A phenylalanine juts from the tail of the target, a methyltransferase from Gammaproteobacteria, just past a strand that offers its backbone for pairing. The binder is a 90-residue miniprotein. Every structure and outcome here comes from a computer model's assessment of the interface, and none has been measured.

Target sequence: MHRSMNDYDDLPDAEVFEEFYKIVRQIPKGKVASYGQIAKMANYPEDARRVGHALAALEDSEVPWHRVVTASGKIAMPTRPHLRDRQRDLLLQEGVEFIDEYQVHMQRYDWQVQQVQADLFG

Starting binder: SIPNKAWAEVFRLGDNTFNSIIFLKLSKKFARKLKRALKKSKDENPGFEKIIKALKKSKGVRIKVPITFKNGKEAEELIKQLKKIFKKIQ

In silico complex, binder last:
């Protein structure tokens, strides 16, 4: 039986995680991106949850996990206050402003990726 | 019973390169037509060869073809040329 590589859904989790990390490394200092945006840019547009898993699997890493927030800009770790406070501190050090105790001013600090989408049938 | 779908997404990255990703969800019949049309025009764009190779390797109907460009004009030209081909074989 000849095995076929036919789409991105067939990749192992470790390779998918690395695709997410490659995008997260590109978030500029002082900017943030949502889990959904990372998933989309890595070609897994419905898989924001797996982005969260990939970031949780980081231990000692240079990947700027602190620059990833929810779509509304919230730091989504209510059961892990030490990590939540650390993420907030790291973002504050980068000049990111908050509109609420744990919510980033997304209109100002959302990573504005220059993007073109084109339907090839249209 | 899902109809054919194909689209491109182009992201400008921090090092001023452009990550162009061609997504194809095609029936086997349409994929064969597309491969034939691309082979006929393969000298028009170097990105066509990457798409042809992906179509040859895939037995499925969902493929992505990442193509990195150093400027946005190259990415726009690929998209224009692909739209023309898709309209012709549609």
């Amino acid at each position: 039986m000849h095995r076929s590589m036919n789409d991105y859904d067939d990749l192992p989790d470790a390779e998918v995680f690395e695709e997410f990390y490659k995008i997260v490394r590109q978030i500029p200092k002082g900017k943030v991106a949502s889990y959904g945006q990372i998933a989309k840019m890595a070609n897994y547009p419905e898989d924001a949850r797996r982005v969260g898993h990939a970031l949780a699997a980081l231990e000692d890493s240079e990947v700027p996990w602190h620059r990833v927030v929810t779509a509304s800009g919230k730091i989504a770790m209510p059961t892990r206050p030490h990590l939540r406070d650390r993420q907030r501190d790291l973002l504050l050090q980068e000049g990111v402003e908050f509109i609420d105790e744990y919510q980033v001013h997304m209109q100002r600090y959302d990573w504005q990726v220059q993007q073109v989408q084109a339907d090839l049938f249209g | 019973s899902i109809p054919n779908k194909a689209w491109a997404e182009v992201f400008r990255l921090g090092d001023n390169t452009f990550n162009s990703i061609i997504f194809l969800k095609l029936s086997k019949k349409f994929a064969r037509k597309l491969k034939r049309a691309l082979k006929k025009s393969k000298d028009e764009n170097p990105g066509f060869e990457k798409i042809i190779k992906a179509l040859k390797k895939s037995k499925g109907v969902r493929i992505k073809v990442p193509i990195t460009f150093k400027n946005g004009k190259e990415a726009e030209e690929l998209i224009k040329q692909l739209k023309k081909i898709f309209k012709k074989i549609q």

At the start, the binder's first strand hydrogen-bonds to the backbone of target Gln114, Val116, Ala118 and Leu120, while its first and third helices gather around target Phe121. Each variant makes mutations in the running best, initially this starting design.

## Position 64

What does K64R do, given that binder Lys64, on the third strand, has no steady target contact? Predicted affinity hardly moves, and the running best stays. Arg64 lies against target Tyr8, Asn43, Tyr44 and Pro45 and hydrogen-bonds to the Asn43 backbone, so new contacts alone do not guarantee a gain.

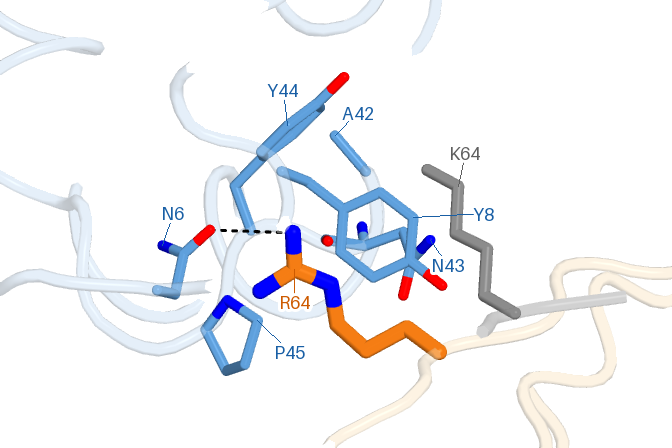
K64R near target Tyr8, Asn43, Tyr44 and Pro45, with the old side chain gray, the new one orange and target residues blue. Dashes in these pictures mark polar contacts in a single prediction; only those that persist from model to model count as bonds in the text.

## Positions 7, 17 and 58

Binder Trp7, on the first strand, only grazes target Ala118, Asp119 and Leu120, while Thr17 and Ser58 make no lasting contact. How does W7T+T17S+S58Q fare? The modelled interaction gets weaker. The binder cannot be placed reliably, and any of the three mutations could be responsible.

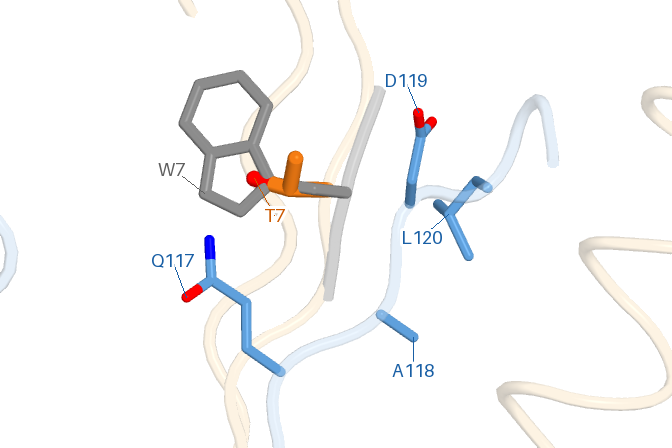
W7T beside target Gln117, Ala118, Asp119 and Leu120.

## Position 7

What happens with W7T alone, shrinking that lightly touching tryptophan? Predicted affinity falls, again with an uncertain placement, so this mutation suffices for a loss. The sparse contacts do not explain it; perhaps the large ring supports the binder's own structure.

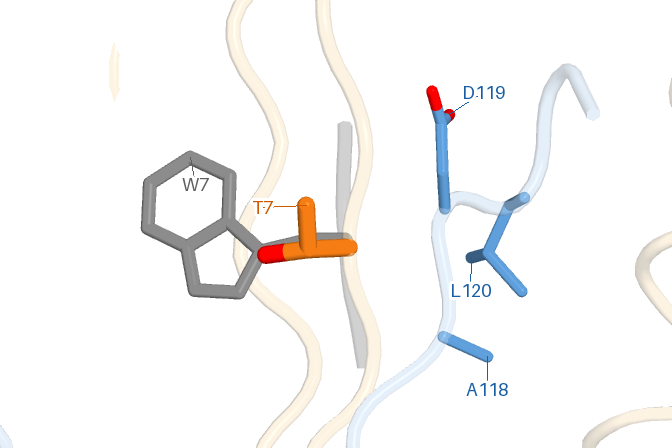
W7T beside target Ala118, Asp119 and Leu120.

## Positions 5, 9 and 59

On the binder's first strand, Lys5 brushes target Phe121 and Glu9 rests on target Gln117; its loop residue Lys59 has no steady partner. Where does K5L+E9N+K59Y lead? It is predicted to diminish binding, and no dependable complex emerges. Asparagine suits strands poorly, which may contribute, but three charges also vanish together.

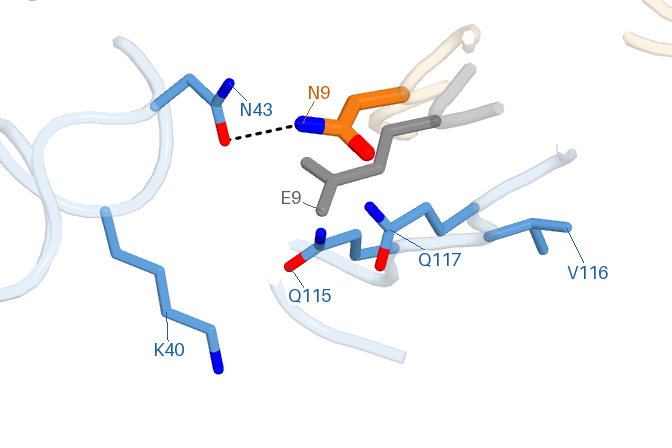
E9N near target Lys40, Gln115 and Gln117.

## The middle of the first strand

Binder Ala8 and Val10 pair with the backbone of target Ala118 and Val116, and binder Phe11 leans on target Met41 and Gln115. What comes of A8Q+V10Y+F11M? Predicted affinity falls sharply, leaving the binder's position in doubt. Two larger side chains may crowd the paired strands just as the aromatic ring at 11 is lost.

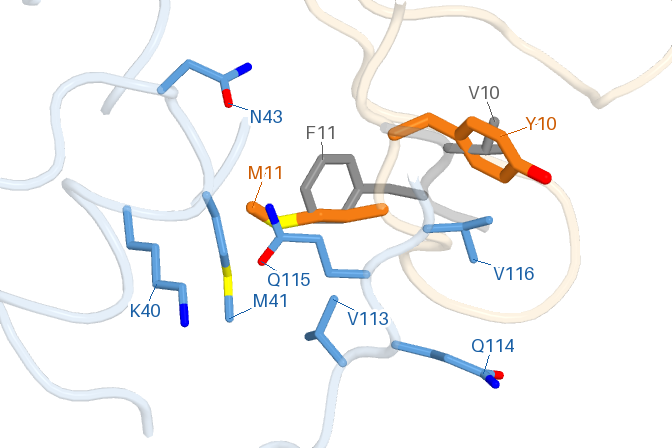
F11M and V10Y near target Met41, Gln115 and Val116.

## Positions 10, 19 and 58

Binder Val10 pairs with target Val116, whereas Asn19, on the second strand, and Ser58, in a loop, hold no steady contact. What about V10T+N19R+S58Q? The modelled interaction gets stronger, and this variant becomes the running best.

Thr10 keeps the pairing and Gln58 remains unengaged. Arg19 forms a salt bridge with target Glu19, packs against target Ile23 and Ala42, and hydrogen-bonds to the backbone of target Met41 and Ala42. Its long, positively charged side chain suits both an acid and backbone carbonyls, making it the likeliest contributor, though it is not tested alone.

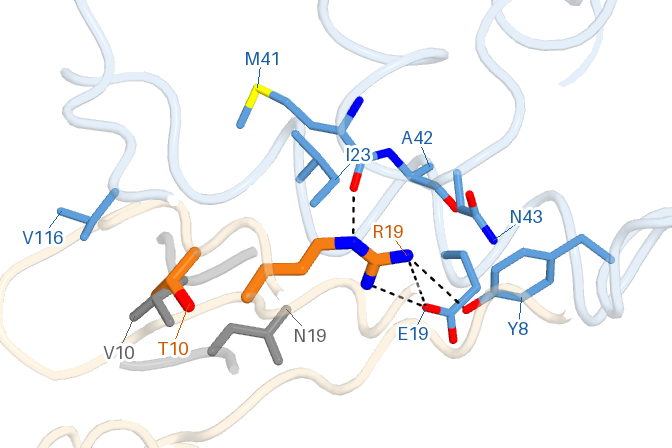
N19R and V10T with target Glu19, Ile23, Met41, Ala42 and Val116.

## Positions 17, 19 and 58

Binder Thr17 now touches target Gln26, Arg19 holds its network around target Glu19, and Gln58 sits free. What follows from T17V+R19N+Q58S? Predicted affinity drops. Val17 still meets Gln26, but Asn19 merely skims target Ile23 and Met41. This fits an important role for the arginine, although the other mutations may matter too.

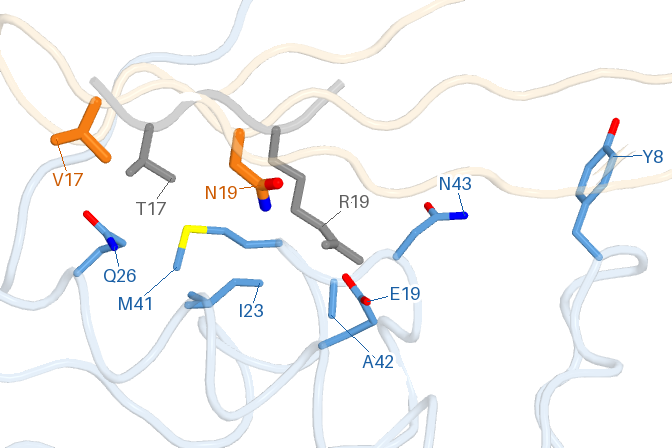
R19N and T17V near target Glu19, Ile23, Gln26 and Met41.

## Position 30

Binder Phe30, in the first helix, sits against target Phe121. Does adding a hydroxyl through F30Y matter? The modelled interaction is essentially unchanged, and the variant is set aside. Tyr30 makes the same contact, suggesting that the hydroxyl finds nothing useful to do.

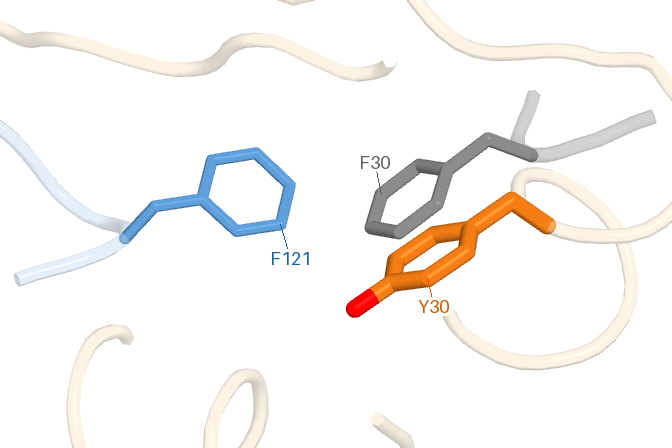
F30Y beside target Phe121.

## Three basic residues

Binder Arg12 pairs with the backbone of target Gln114, Lys64 now touches target Asn43, and Lys83, in the third helix, lies on target Leu120. How does R12Q+K64Y+K83M compare? It is predicted to diminish binding. All three contacts survive, but binder Trp7 loses target Gln117 and binder Leu26 loses target Phe121. Removing three positive charges may also hurt against this acid-rich target.

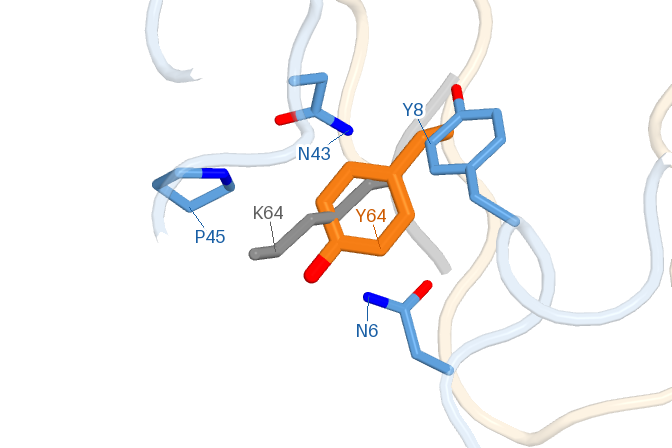
K64Y near target Asn6, Tyr8, Asn43 and Pro45.

## Positions 7, 8 and 17

Binder Trp7 rests on target Gln117, Ala8 pairs with target Ala118, and Thr17 meets target Gln26. What does W7P+A8P+T17P bring? The modelled interaction gets much weaker, with no trustworthy arrangement of the chains. Proline lacks a backbone NH and distorts strands, so the pairing probably breaks.

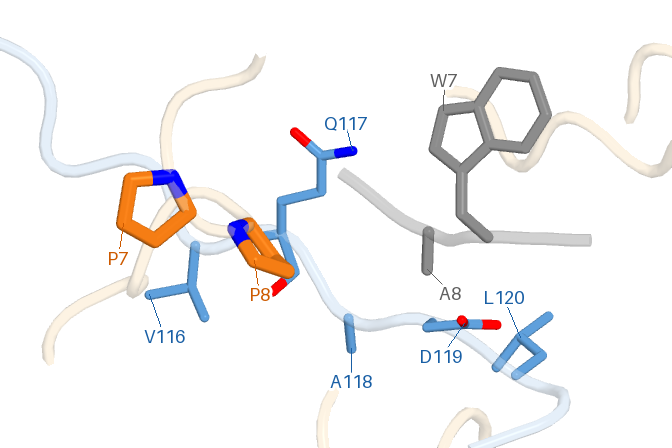
W7P and A8P, laid onto the earlier design's pose, along target Val116 to Leu120.

## Position 64 in a new setting

With binder Lys64 lying against target Asn43, what does K64R do now? Predicted affinity rises sharply, giving a new running best. Arg64 keeps the contact and adds a backbone hydrogen bond with Asn43.

The same mutation made no difference earlier. Possibly Arg19, gripping the neighboring target residues Met41 and Ala42, now holds the binder where Arg64 can contribute. A mutation's value can depend on its background.

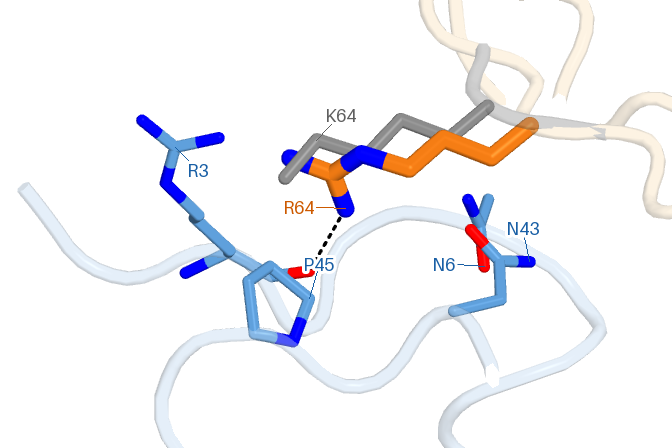
K64R near target Asn6, Asn43 and Pro45.

## Positions 13, 17 and 90

Binder Leu13 contacts target Gln26 and Trp111, Thr17 shares Gln26, and the terminal Gln90 touches target Phe121. How does L13W+T17N+Q90I turn out? Predicted affinity falls steeply. Trp13 additionally reaches target Met41 and Val113 and Ile90 keeps its contact, but Asn17 nearly leaves Gln26. Binder Arg19 loses target Ala42 and binder Pro66 loses target Asn43, so the bulky tryptophan may be levering that region apart.

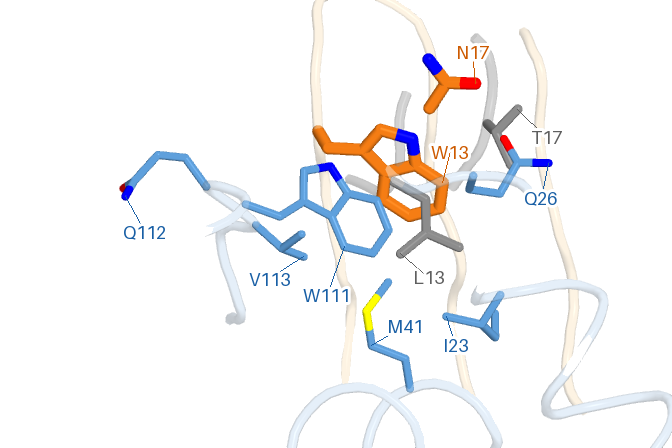
L13W and T17N near target Gln26, Met41, Trp111 and Val113.

## Positions 30, 41 and 62

Binder Phe30 lies on target Phe121, Ser41 in the same helix has no steady partner, and the loop residue Arg62 grazes target Met1, Met5 and Asn6. What is the effect of F30L+S41N+R62S? It is predicted to boost binding and takes over as the running best.

Leu30 still meets Phe121, Asn41 stays free, and Ser62 hydrogen-bonds to target Ser4. Binder Glu9 shifts from target Gln117 to Gln115 and forms a salt bridge with target Lys40. A small serine may fit better beside the target's N-terminus, but no mutation can claim the gain alone.

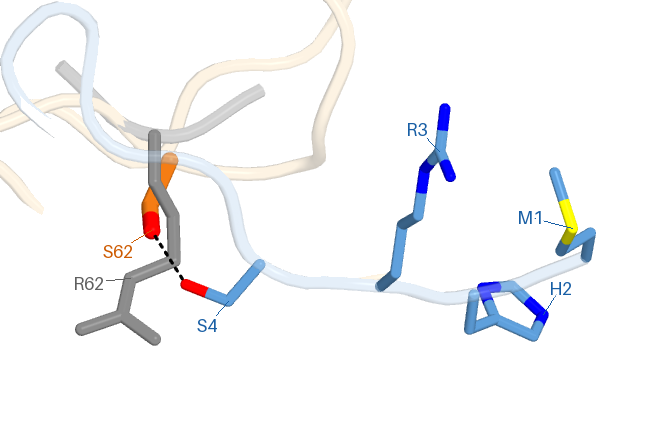
R62S near target Met1, His2, Arg3 and Ser4.

## Positions 5, 12 and 59

Binder Lys5 skims target Phe121, Arg12 pairs with target Gln114, and Lys59 now touches target Met5. What happens when K5F+R12L+K59L makes all three hydrophobic? The modelled interaction weakens greatly. Phe5 gets no firmer hold, Leu12 keeps the pairing, Leu59 loses Met5, and binder Arg19 slips off target Ile23. Lost positive charge is again a plausible factor.

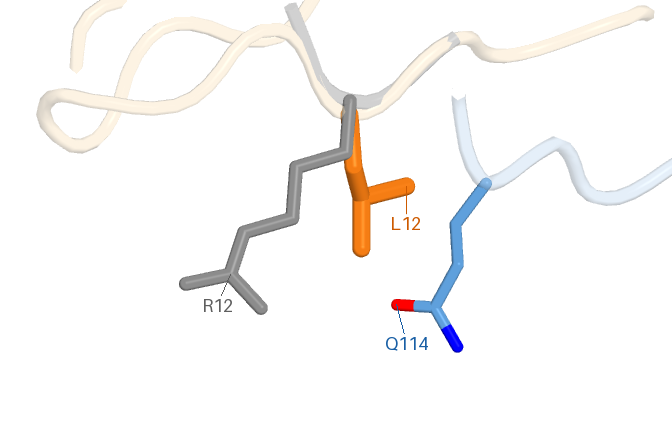
R12L beside target Gln114.

## Positions 9, 60 and 61

Binder Glu9 bonds with target Lys40 and Gln115; in a binder loop, Gly60 brushes target Met5 and Val61 has no steady contact. What does E9P+G60E+V61N yield? Predicted affinity plunges, and the model finds no convincing placement. Proline probably disrupts the pairing strand, and replacing glycine may strain the loop.

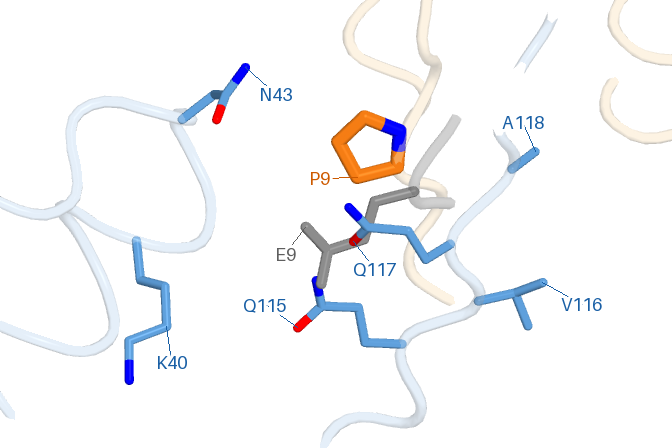
E9P near target Lys40, Gln115 and Gln117.

## Position 9

What if E9T alone replaces that binder glutamate, partner of target Lys40 and Gln115? Predicted affinity holds about level, and the running best stands. Thr9 touches Gln115 without the salt bridge, while binder Gln58 and Ser62 gain hydrogen bonds to target Asp7 and Met5. The bridge appears dispensable, perhaps because threonine suits strands and other contacts compensate.

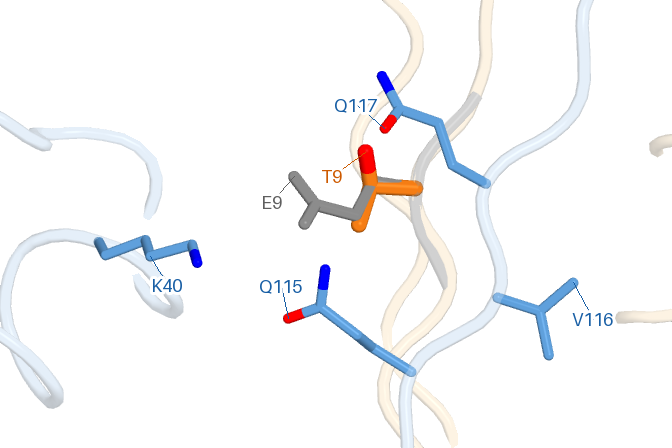
E9T near target Lys40, Gln115 and Gln117.

## Positions 11, 64 and 86

Binder Phe11 nestles among target Lys40, Met41, Val113 and Gln115; Arg64 bonds to target Asn43; and Phe86, in the third helix, covers target Leu120 and Phe121. How does F11I+R64K+F86I do? It is predicted to diminish binding severely, and the complex becomes uncertain. Undoing the favorable arginine probably contributes, and the smaller isoleucines may leave gaps.

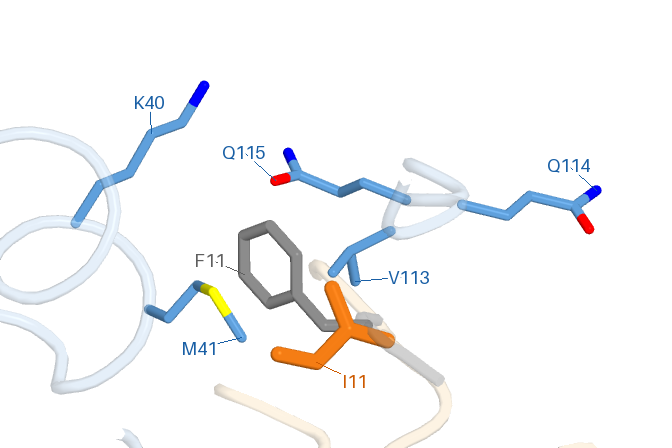
F11I near target Lys40, Met41, Val113 and Gln115.

## Positions 7, 9 and 17

Binder Trp7 lightly touches target Gln117 through Leu120, Glu9 engages target Lys40 and Gln115, and Thr17 meets target Gln26. What results from W7I+E9T+T17S? The modelled interaction gets weaker. Ile7 and Thr9 both contact Gln117, Ser17 lets go of Gln26, and binder Arg64 loses a hydrogen bond to target Asn43. Since E9T alone is neutral, suspicion falls on the other two mutations.

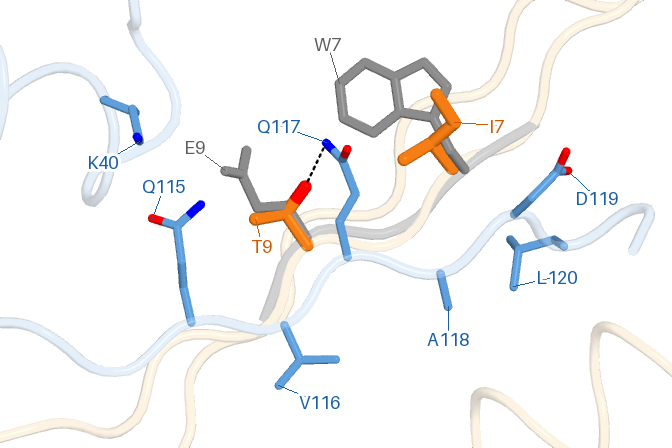
E9T and W7I near target Lys40, Gln115 and Gln117.

## Positions 13, 66 and 90

Binder Leu13 lies on target Gln26 and Trp111, Pro66 in the third strand on target Tyr8 and Asn43, and Gln90 on target Phe121. What does L13Q+P66R+Q90R change? Predicted affinity falls a long way, with no reliable docking. Trading two compact nonpolar residues for longer polar ones may spoil the packing, though the individual effects are unknown.

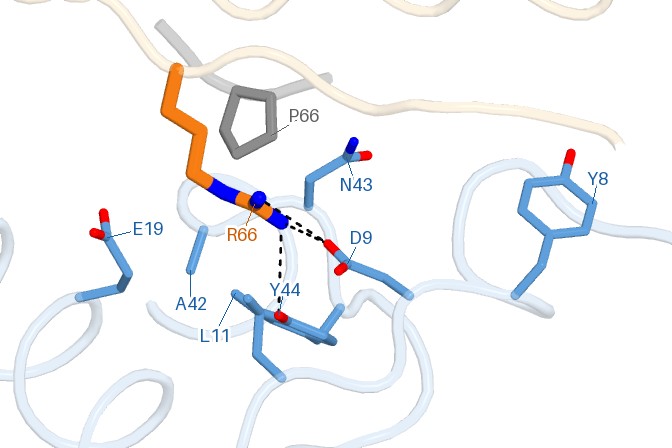
P66R near target Tyr8, Glu19 and Asn43.

## What this target wants

The best design carries V10T+N19R+F30L+S41N+S58Q+R62S+K64R. Its interface is modelled with confidence, and its predicted affinity is far above the start's.

Final binder: SIPNKAWAETFRLGDNTFRSIIFLKLSKKLARKLKRALKKNKDENPGFEKIIKALKKQKGVSIRVPITFKNGKEAEELIKQLKKIFKKIQ

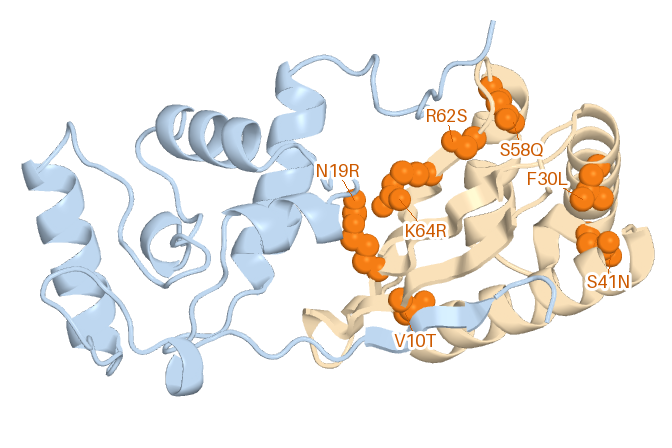
The whole final complex, with the target pale blue, the binder pale orange and side chains that differ from the start as orange spheres.

The predictions favor an unbroken strand whose binder positions 6, 8, 10 and 12 pair with target Leu120, Ala118, Val116 and Gln114. They favor hydrophobic cover for target Leu120 and Phe121 from binder Ala6, Leu30, Leu82 and Phe86, with Phe11 against target Met41 and Leu13 against target Trp111.

Around target Met41 to Asn43, they favor two binder arginines: Arg19, which also reaches target Glu19, and Arg64, the only mutation shown to improve predicted affinity by itself, once Arg19 and its companions are present. Binder position 9 accepts glutamate or threonine, position 30 takes leucine or an aromatic ring, and serine fits at 62.

The models argue for keeping binder Trp7 despite its few contacts. On evidence from combined mutations, they also argue against prolines in the pairing strand, extra bulk at binder positions 8, 10 and 13, and stripping away several positive charges at once.